# Side-chain swaps in a minibinder against SUMO

The target is small ubiquitin-related modifier (SUMO), a eukaryotic protein that cells attach to other proteins to regulate them. Its site consists of an exposed β-strand, the neighboring helix and the loop after that helix, a surface where hydrophobic side chains lie among several lysines.

Target sequence: MADEEAKVKTEGNVINLVVKDQTGNEVHFKVKMKTRLEKVFNAYCNKKGVDTASVRFLFDGNRAKPDSTPEALGMEDGDVLDCVIEQVGGCSCA

Starting design, an 89-residue minibinder: SPARERRRELAAGAAISVVEEMKREVARRLGRSSLRVELVIIMDDESLAVIIEIEGHRYAANLTNYGPREARRRVRAIFMAYYRRARAQ

Modelled complex:
Amino acid sequence: MADEEAKVKTEGNVINLVVKDQTGNEVHFKVKMKTRLEKVFNAYCNKKGVDTASVRFLFDGNRAKPDSTPEALGMEDGDVLDCVIEQVGGCSCA
Amino acid sequence: SPARERRRELAAGAAISVVEEMKREVARRLGRSSLRVELVIIMDDESLAVIIEIEGHRYAANLTNYGPREARRRVRAIFMAYYRRARAQ
């Protein structure tokens, strides 16, 4: 490794996000404020070996939708997304 | 392209997984109970990079054009570079 910090040219605001699950594992992401969160969710779920549909991500107790962005949710540097098990099998009567 | 985005997402997941694997493996090879490792994934629509700090030594890799196999190989190489440095001391 001869290189310093990787040169990633980002022109938007960039923030650090932390994704935590119920076991206390966490992964730190650095993304632009306009990056769609589904990229983060997909990367995290690929790491866990689970389908994205089997979990959901919460910001301030509210579901962070995949098509949202940190900007749309009002996230700030260092904010946390909680990964929790999605309740599967939602009945059509619900 | 959607296929390239998917590949980057897979590569990011692979990198995270390999960091956890290699953290344990290098600690074992050095006879340590643990290894202090911090990982940051840097991603946007067109790029992917990682910063890995191992016992205060910082490593970076651009993974933008890598699939999951290449990403695993690159991350393992980072840990082996640290291992060689630590072993030489």
């Amino acid at each position: 490794m001869a290189d310093e910090e990787a040169k990633v040219k980002t022109e938007g605001n960039v923030i650090n996000l932390v994704v935590k699950d119920q076991t206390g594992n966490e992964v730190h992401f650095k993304v632009k404020m306009k990056t769609r969160l589904e990229k983060v969710f997909n990367a995290y779920c690929n790491k866990k070996g689970v389908d994205t549909a089997s979990v959901r991500f919460l910001f301030d107790g509210n579901r962070a939708k995949p098509d949202s962005t940190p900007e749309a949710l009002g996230m700030e540097d260092g904010d946390v997304l909680d990964c929790v098990i999605e309740q599967v099998g939602g009945c059509s009567c619900a | 392209s959607p296929a390239r985005e998917r590949r980057r997402e897979l590569a990011a997941g692979a990198a995270i997984s390999v960091v956890e694997e290699m953290k344990r493996e290098v600690a074992r090879r050095l006879g340590r109970s643990s290894l202090r490792v911090e990982l940051v994934i840097i991603m946007d629509d067109e790029s992917l990079a990682v910063i890995i700090e191992i016992e205060g030594h910082r490593y970076a890799a651009n993974l933008t054009n890598y699939g999951p196999r290449e990403a695993r190989r690159r991350v393992r190489a980072i840990f082996m570079a640290y291992y060689r440095r630590a072993r030489a001391q």

All structures and outcomes here come from computational prediction, and none is measured at the bench. Each candidate makes one swap in the best design so far and is compared with it.

## Asparagine in place of Asp44

Asparagine in place of the binder's Asp44 is predicted to be strongly deleterious. The aspartate, at the end of the first strand, rests against target Lys32 and forms a salt bridge with it. Asparagine has a similar shape but no charge, and the candidate has no reliable placement on the target, which suggests that the charge matters here.

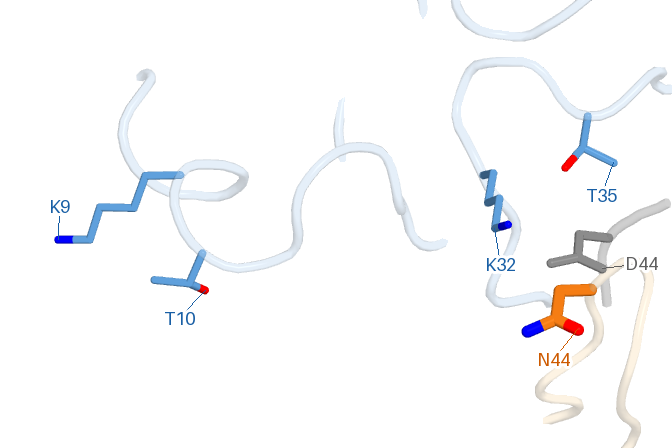
Asparagine (orange) in place of Asp44 (gray), with target Lys9, Thr10, Lys32 and Thr35 in blue. Each close-up shows one of several predicted models, with close polar atoms joined by dashes; the discussion ignores those that don't recur across predictions.

## Arginine in place of Leu10

With arginine in place of Leu10 in the binder's first helix, the candidate comes out ahead in the prediction. Both side chains only graze target Asn46, so the contacts do not explain the gain. Arginine may simply suit a position near solvent better. The swap is carried forward.

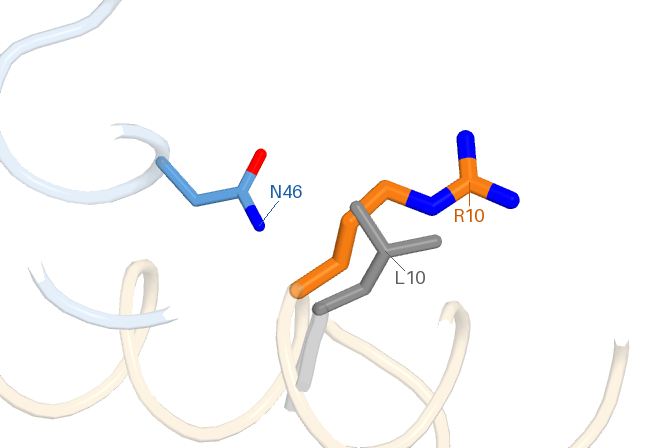
Arginine in place of Leu10, beside target Asn46.

## Valine in place of Ile16

Valine in place of Ile16 is computed to be highly unfavorable. From the binder's first helix, isoleucine lies against target Val27 and Lys47. Valine keeps the β-branch but is a carbon smaller, and the binding mode becomes uncertain. The patch may need isoleucine's full shape.

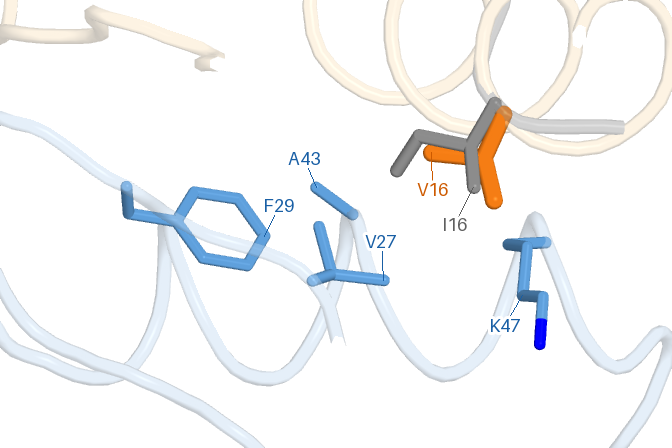
Valine in place of Ile16, overlaid on the earlier design's pose, with target Val27, Phe29, Ala43 and Lys47.

## Phenylalanine in place of Ala49

Phenylalanine in place of Ala49, on the binder's second strand, comes out behind in the prediction. Neither residue keeps a consistent contact with the target, leaving the cause unclear. One possibility is that the large ring crowds the binder's own fold.

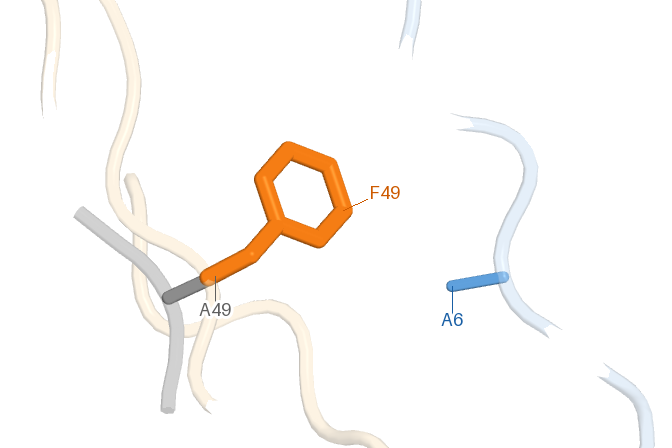
Phenylalanine in place of Ala49, shown with target Ala6.

## Glycine in place of Leu39

The candidate with glycine in place of Leu39 falls far behind in the prediction. This leucine, on the binder's first strand, only brushes target His28, yet without it the complex cannot be modelled with confidence. So faint a contact hardly explains the loss. More likely, flexible glycine loosens the strand that pairs with the target's sheet.

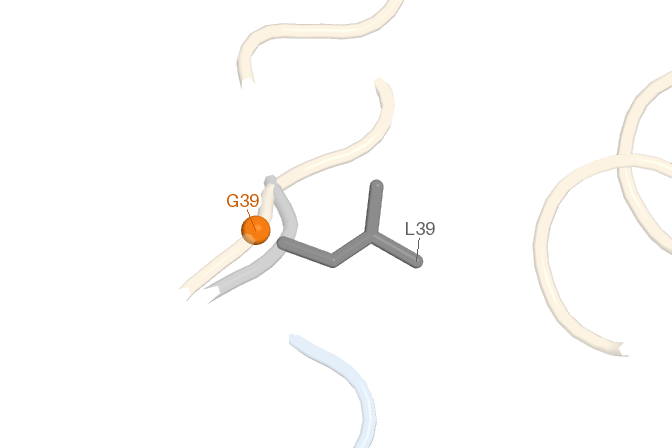
Glycine in place of Leu39, overlaid on the earlier design's pose, with no target residue near enough to draw.

## Lysine in place of Glu9

Lysine in place of Glu9, in the binder's first helix, is predicted to be very deleterious. Glutamate sits against target Lys39 and Asn42 and hydrogen-bonds to the latter. With lysine, the binder finds no well-defined position. A positive charge beside target Lys39 may be repelled, in addition to the loss of glutamate's hydrogen-bond acceptor.

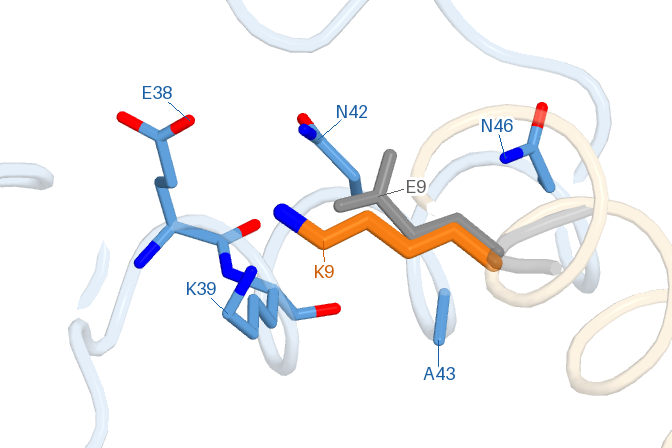
Lysine in place of Glu9, superimposed on the earlier design's pose, with target Glu38, Lys39, Asn42, Ala43 and Asn46.

## Leucine in place of Arg32

Leucine in place of Arg32 is predicted to be neutral. This binder loop position has no lasting contact with the target before or after, which may be why such different chemistry is tolerated. The best design so far keeps its arginine.

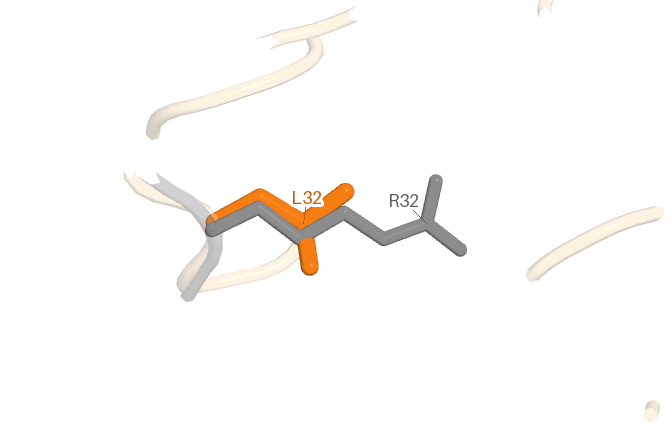
Leucine in place of Arg32, with no target residue close enough to show.

## Leucine in place of Ile16

Putting leucine in place of the binder's Ile16 leaves the candidate far behind in the prediction. Isoleucine's packing against target Val27 and Lys47 gives way to an uncertain arrangement of the chains. The two residues are equally large and similarly hydrophobic, so the position of the branch appears to matter.

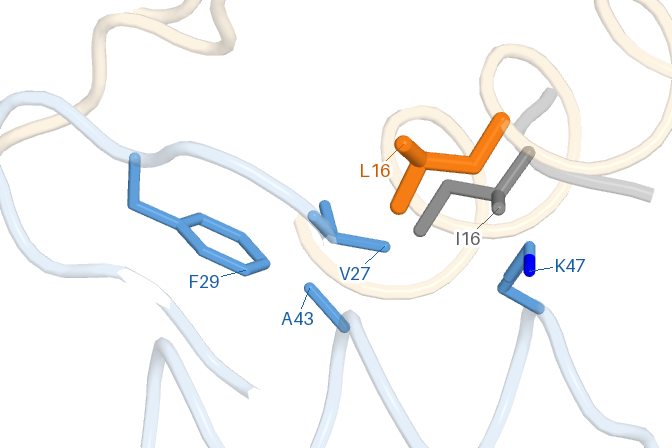
Leucine in place of Ile16, among target Val27, Phe29, Ala43 and Lys47.

## Lysine in place of Glu20

Lysine in place of Glu20 is computed to be strongly unfavorable. The glutamate reaches from the binder's first helix to form a salt bridge with target Lys47, whereas the lysine candidate yields no trustworthy complex. Losing that attraction is the likely cause, perhaps worsened by repulsion between like charges.

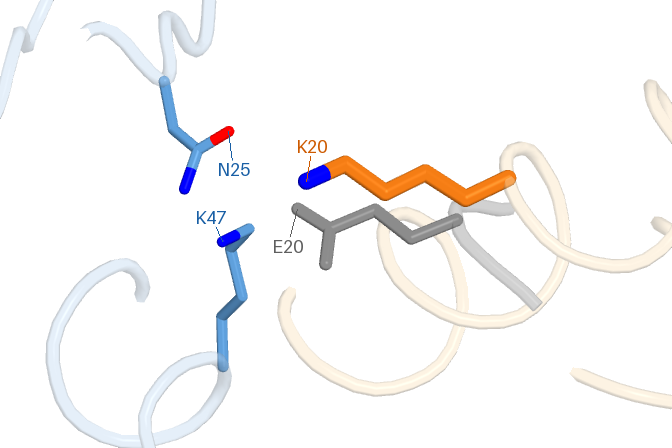
Lysine in place of Glu20, with target Asn25 and Lys47.

## Arginine in place of Glu38

Arginine in place of Glu38, on the binder's first strand, is predicted to be beneficial. Neither side chain engages the target steadily at this stage, so direct contacts offer no explanation. This candidate becomes the best design so far, carrying both Arg10 and Arg38.

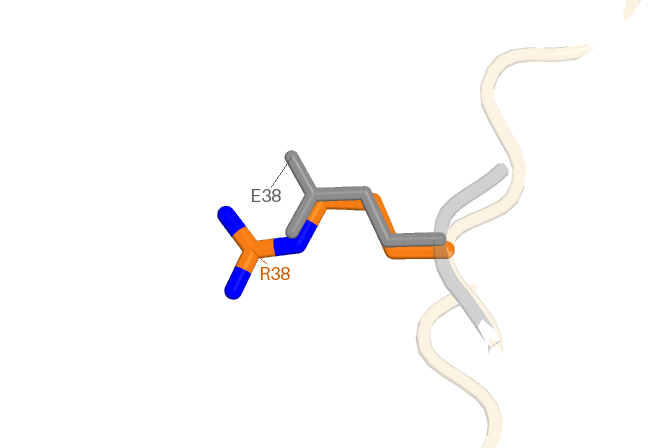
Arginine in place of the binder's Glu38, with no target residue within drawing range.

## Glutamine in place of Met43

With glutamine in place of Met43, the predicted effect is severely deleterious. Methionine, on the binder's first strand, nestles against target Phe29 and Lys39 while its backbone hydrogen-bonds to that of target Lys30. The glutamine candidate cannot be placed reliably. Although similar in length, glutamine ends in a polar amide that is probably costly to bury between the target's strand and helix.

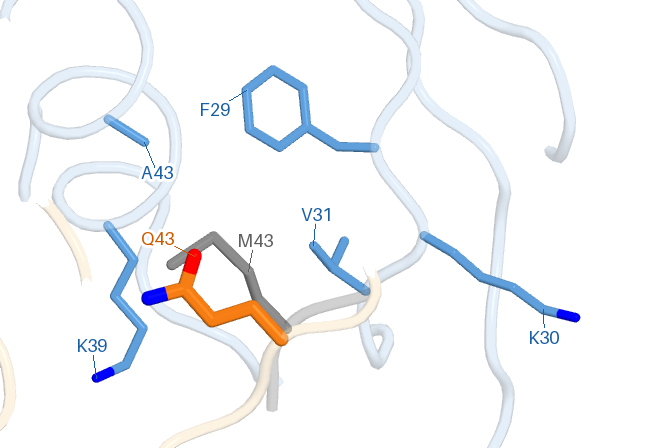
Glutamine in place of Met43, laid onto the earlier design's pose, with target Phe29, Lys30, Val31, Lys39 and Ala43.

## Tryptophan in place of Ile42

Tryptophan in place of Ile42, on the binder's first strand, is computed to be unfavorable. Isoleucine leans on target Lys30. Tryptophan keeps that contact and reaches target Val14, and binder Val40 now also meets Lys30. These added contacts do not account for the decline, though a β-branched residue may support the strand better than a bulky ring does.

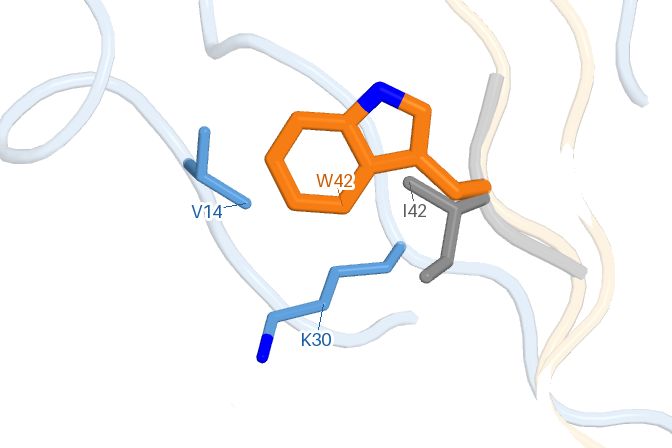
Tryptophan in place of Ile42, next to target Val14 and Lys30.

## Serine in place of Glu9

Serine in place of the binder's Glu9 comes out far behind in the prediction. The packing against target Lys39 and Asn42 disappears, as does the hydrogen bond to Asn42. A backbone hydrogen bond to target Asn46 remains, and serine adds hydrogen bonds to Asn46 and to the backbone of target Ala43. These apparently cannot make up for glutamate's reach and charge.

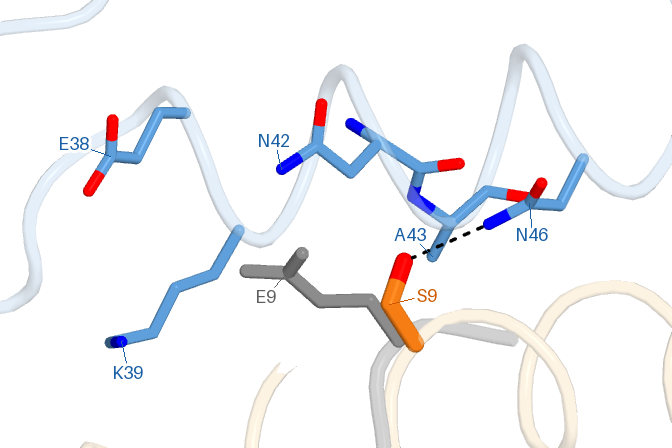
Serine in place of Glu9, with target Glu38, Lys39, Asn42, Ala43 and Asn46.

## Valine in place of Glu20

Valine in place of the binder's Glu20 is predicted to be highly deleterious. The salt bridge to target Lys47 is reduced to a glancing touch. Since an uncharged residue and a positive one both fare so poorly here, the missing carboxylate is the simplest shared explanation.

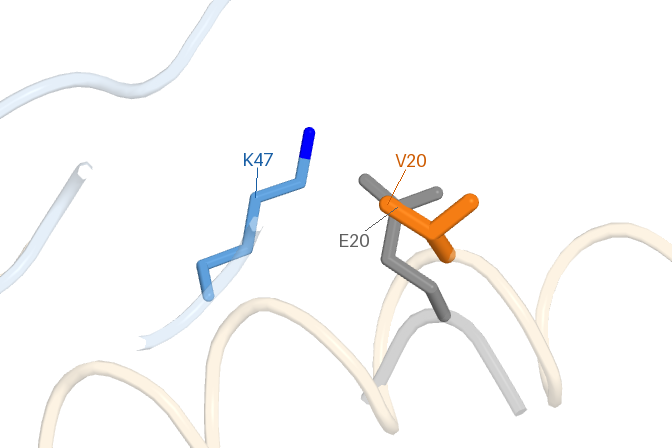
Valine in place of Glu20, near target Lys47.

## Tyrosine in place of Glu9

The swap to tyrosine in place of the binder's Glu9 is computed to be very unfavorable. Glutamate contacts target Lys39 and Asn42, with a backbone hydrogen bond to Asn46, while tyrosine leaves the docking in doubt. Taken with lysine and serine, this suggests a preference for a flexible, acidic side chain against the target's helix.

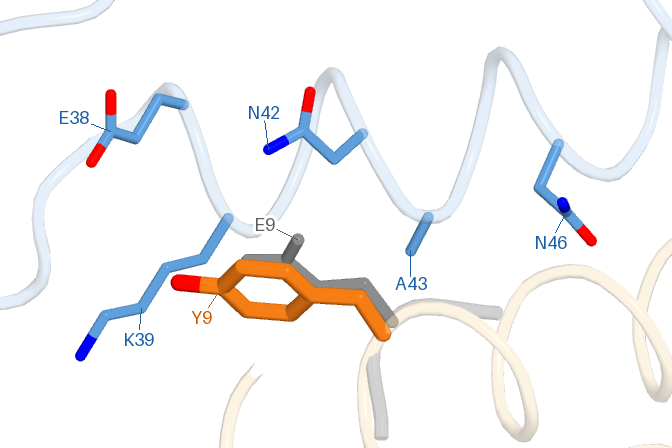
Tyrosine in place of Glu9, shown with target Glu38, Lys39, Asn42, Ala43 and Asn46.

## Glutamine in place of Ile16

Glutamine in place of the binder's Ile16 puts the candidate far behind in the prediction. Where isoleucine fits against target Val27 and Lys47, glutamine gives no dependable bound structure. Its polarity may add a penalty, but what it shares with valine and leucine is a departure from isoleucine's shape.

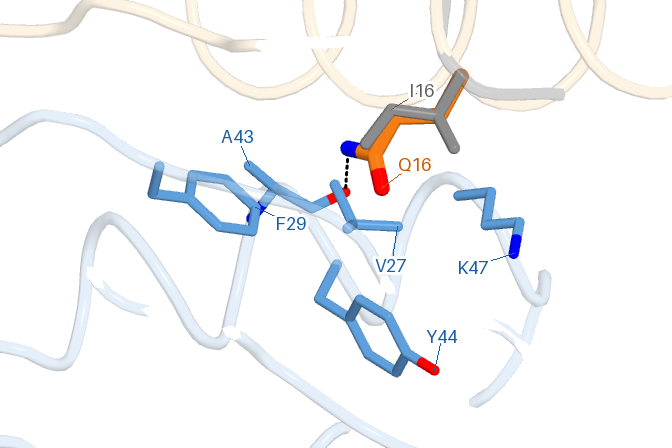
Glutamine in place of Ile16, with target Val27, Phe29, Ala43, Tyr44 and Lys47.

## Threonine in place of Val40

Threonine in place of Val40, on the binder's first strand, is predicted to be strongly beneficial. Valine only skims target His28 and Lys30, whereas threonine settles against His28. Elsewhere, binder Ile16 gains packing with target Tyr44, binder Arg38 with target His28, and binder Leu39 with target Val27. Packing is lost between binder Glu9 and target Lys39, and between binder Asp44 and target Lys32.

Threonine keeps the strand-friendly β-branch while exchanging a methyl for a hydroxyl. That may suit the polar histidine and let the binder seat a little differently. The swap joins Arg10 and Arg38 in the best design so far.

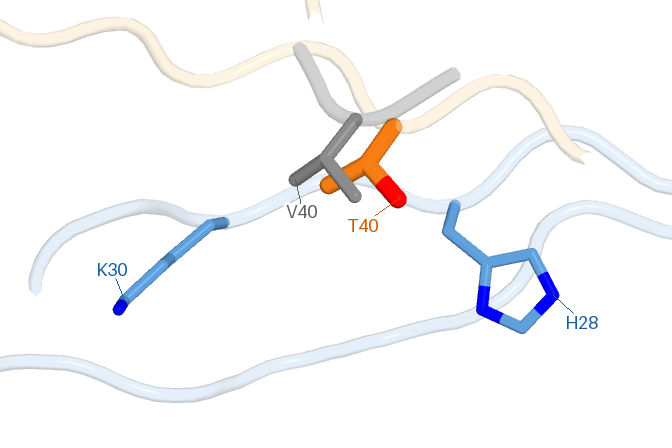
Threonine in place of the binder's Val40, beside target His28 and Lys30.

## Leucine in place of Ser17

In the binder's first helix, leucine in place of Ser17 is computed to be unfavorable. Serine touches target Lys47 and hydrogen-bonds to the backbone of target Lys48. Leucine keeps the Lys47 contact but has no hydroxyl for that bond, and binder Glu20 also stops packing against Lys47. A small polar residue seems to fit this target loop better.

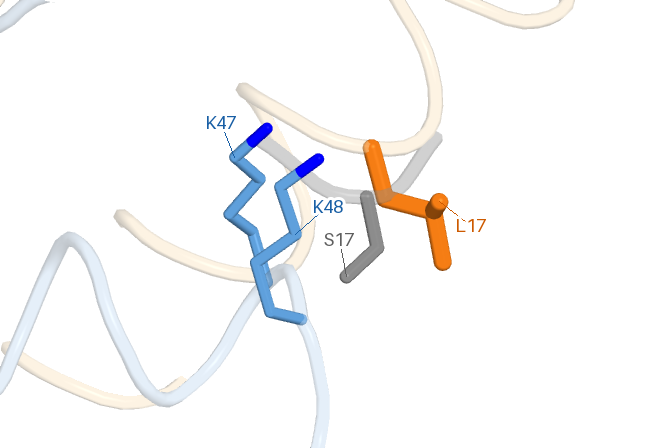
Leucine in place of Ser17, with target Lys47 and Lys48.

## The resulting design and what SUMO wants

The best design overall has arginine in place of Leu10, arginine in place of Glu38 and threonine in place of Val40. It comes out far ahead of the start in the prediction, and its interface is modelled with confidence.

Final sequence: SPARERRRERAAGAAISVVEEMKREVARRLGRSSLRVRLTIIMDDESLAVIIEIEGHRYAANLTNYGPREARRRVRAIFMAYYRRARAQ

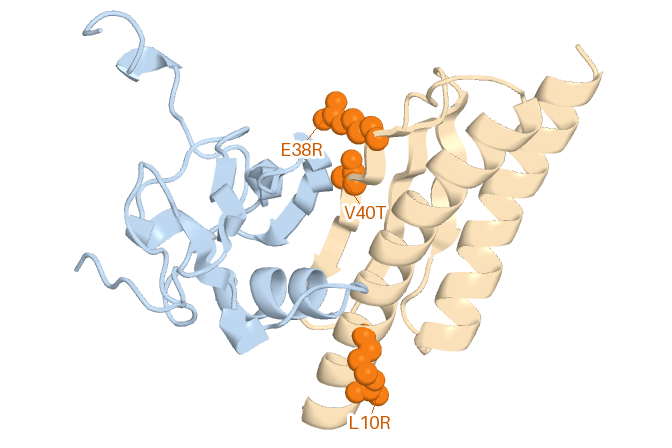
The whole final complex, with the target in pale blue, the binder in pale orange and the side chains that differ from the start as orange spheres.

The predictions favor a binder that extends SUMO's β-sheet, with the backbones of binder Leu39, Ile41 and Met43 pairing along target His28 and Lys30. Hydrophobic side chains line one face of this strand: Leu39 meets target Val27, Ile41 meets Val27 and Phe29, and Met43 reaches target Phe29, Val31, Lys39 and Val40. On the other face, β-branched residues are favored, with binder Thr40 against target His28 and binder Ile42 against target Lys30. Binder Arg38 also rests on His28 in the final model, although its initial gain, like that of Arg10, has no clear explanation in the contacts.

Along the binder's helix, the predictions favor isoleucine at position 16 against target Val27, Tyr44 and Lys47, and a small hydrogen-bonding residue at 17. Acidic residues flank the hydrophobic center: binder Glu20 pairs with target Lys47, binder Glu9 hydrogen-bonds to target Asn42, and binder Glu5 and Asp45, neither varied here, pair with target Lys39. Aspartate is also preferred to asparagine at binder position 44 in the starting design, though its salt bridge is absent from the final model.

The predictions argue against removing or reversing the charge at binder positions 9 and 20, reshaping Ile16, putting a polar amide at 43 or glycine at 39, and adding bulk at 17, 42 or 49.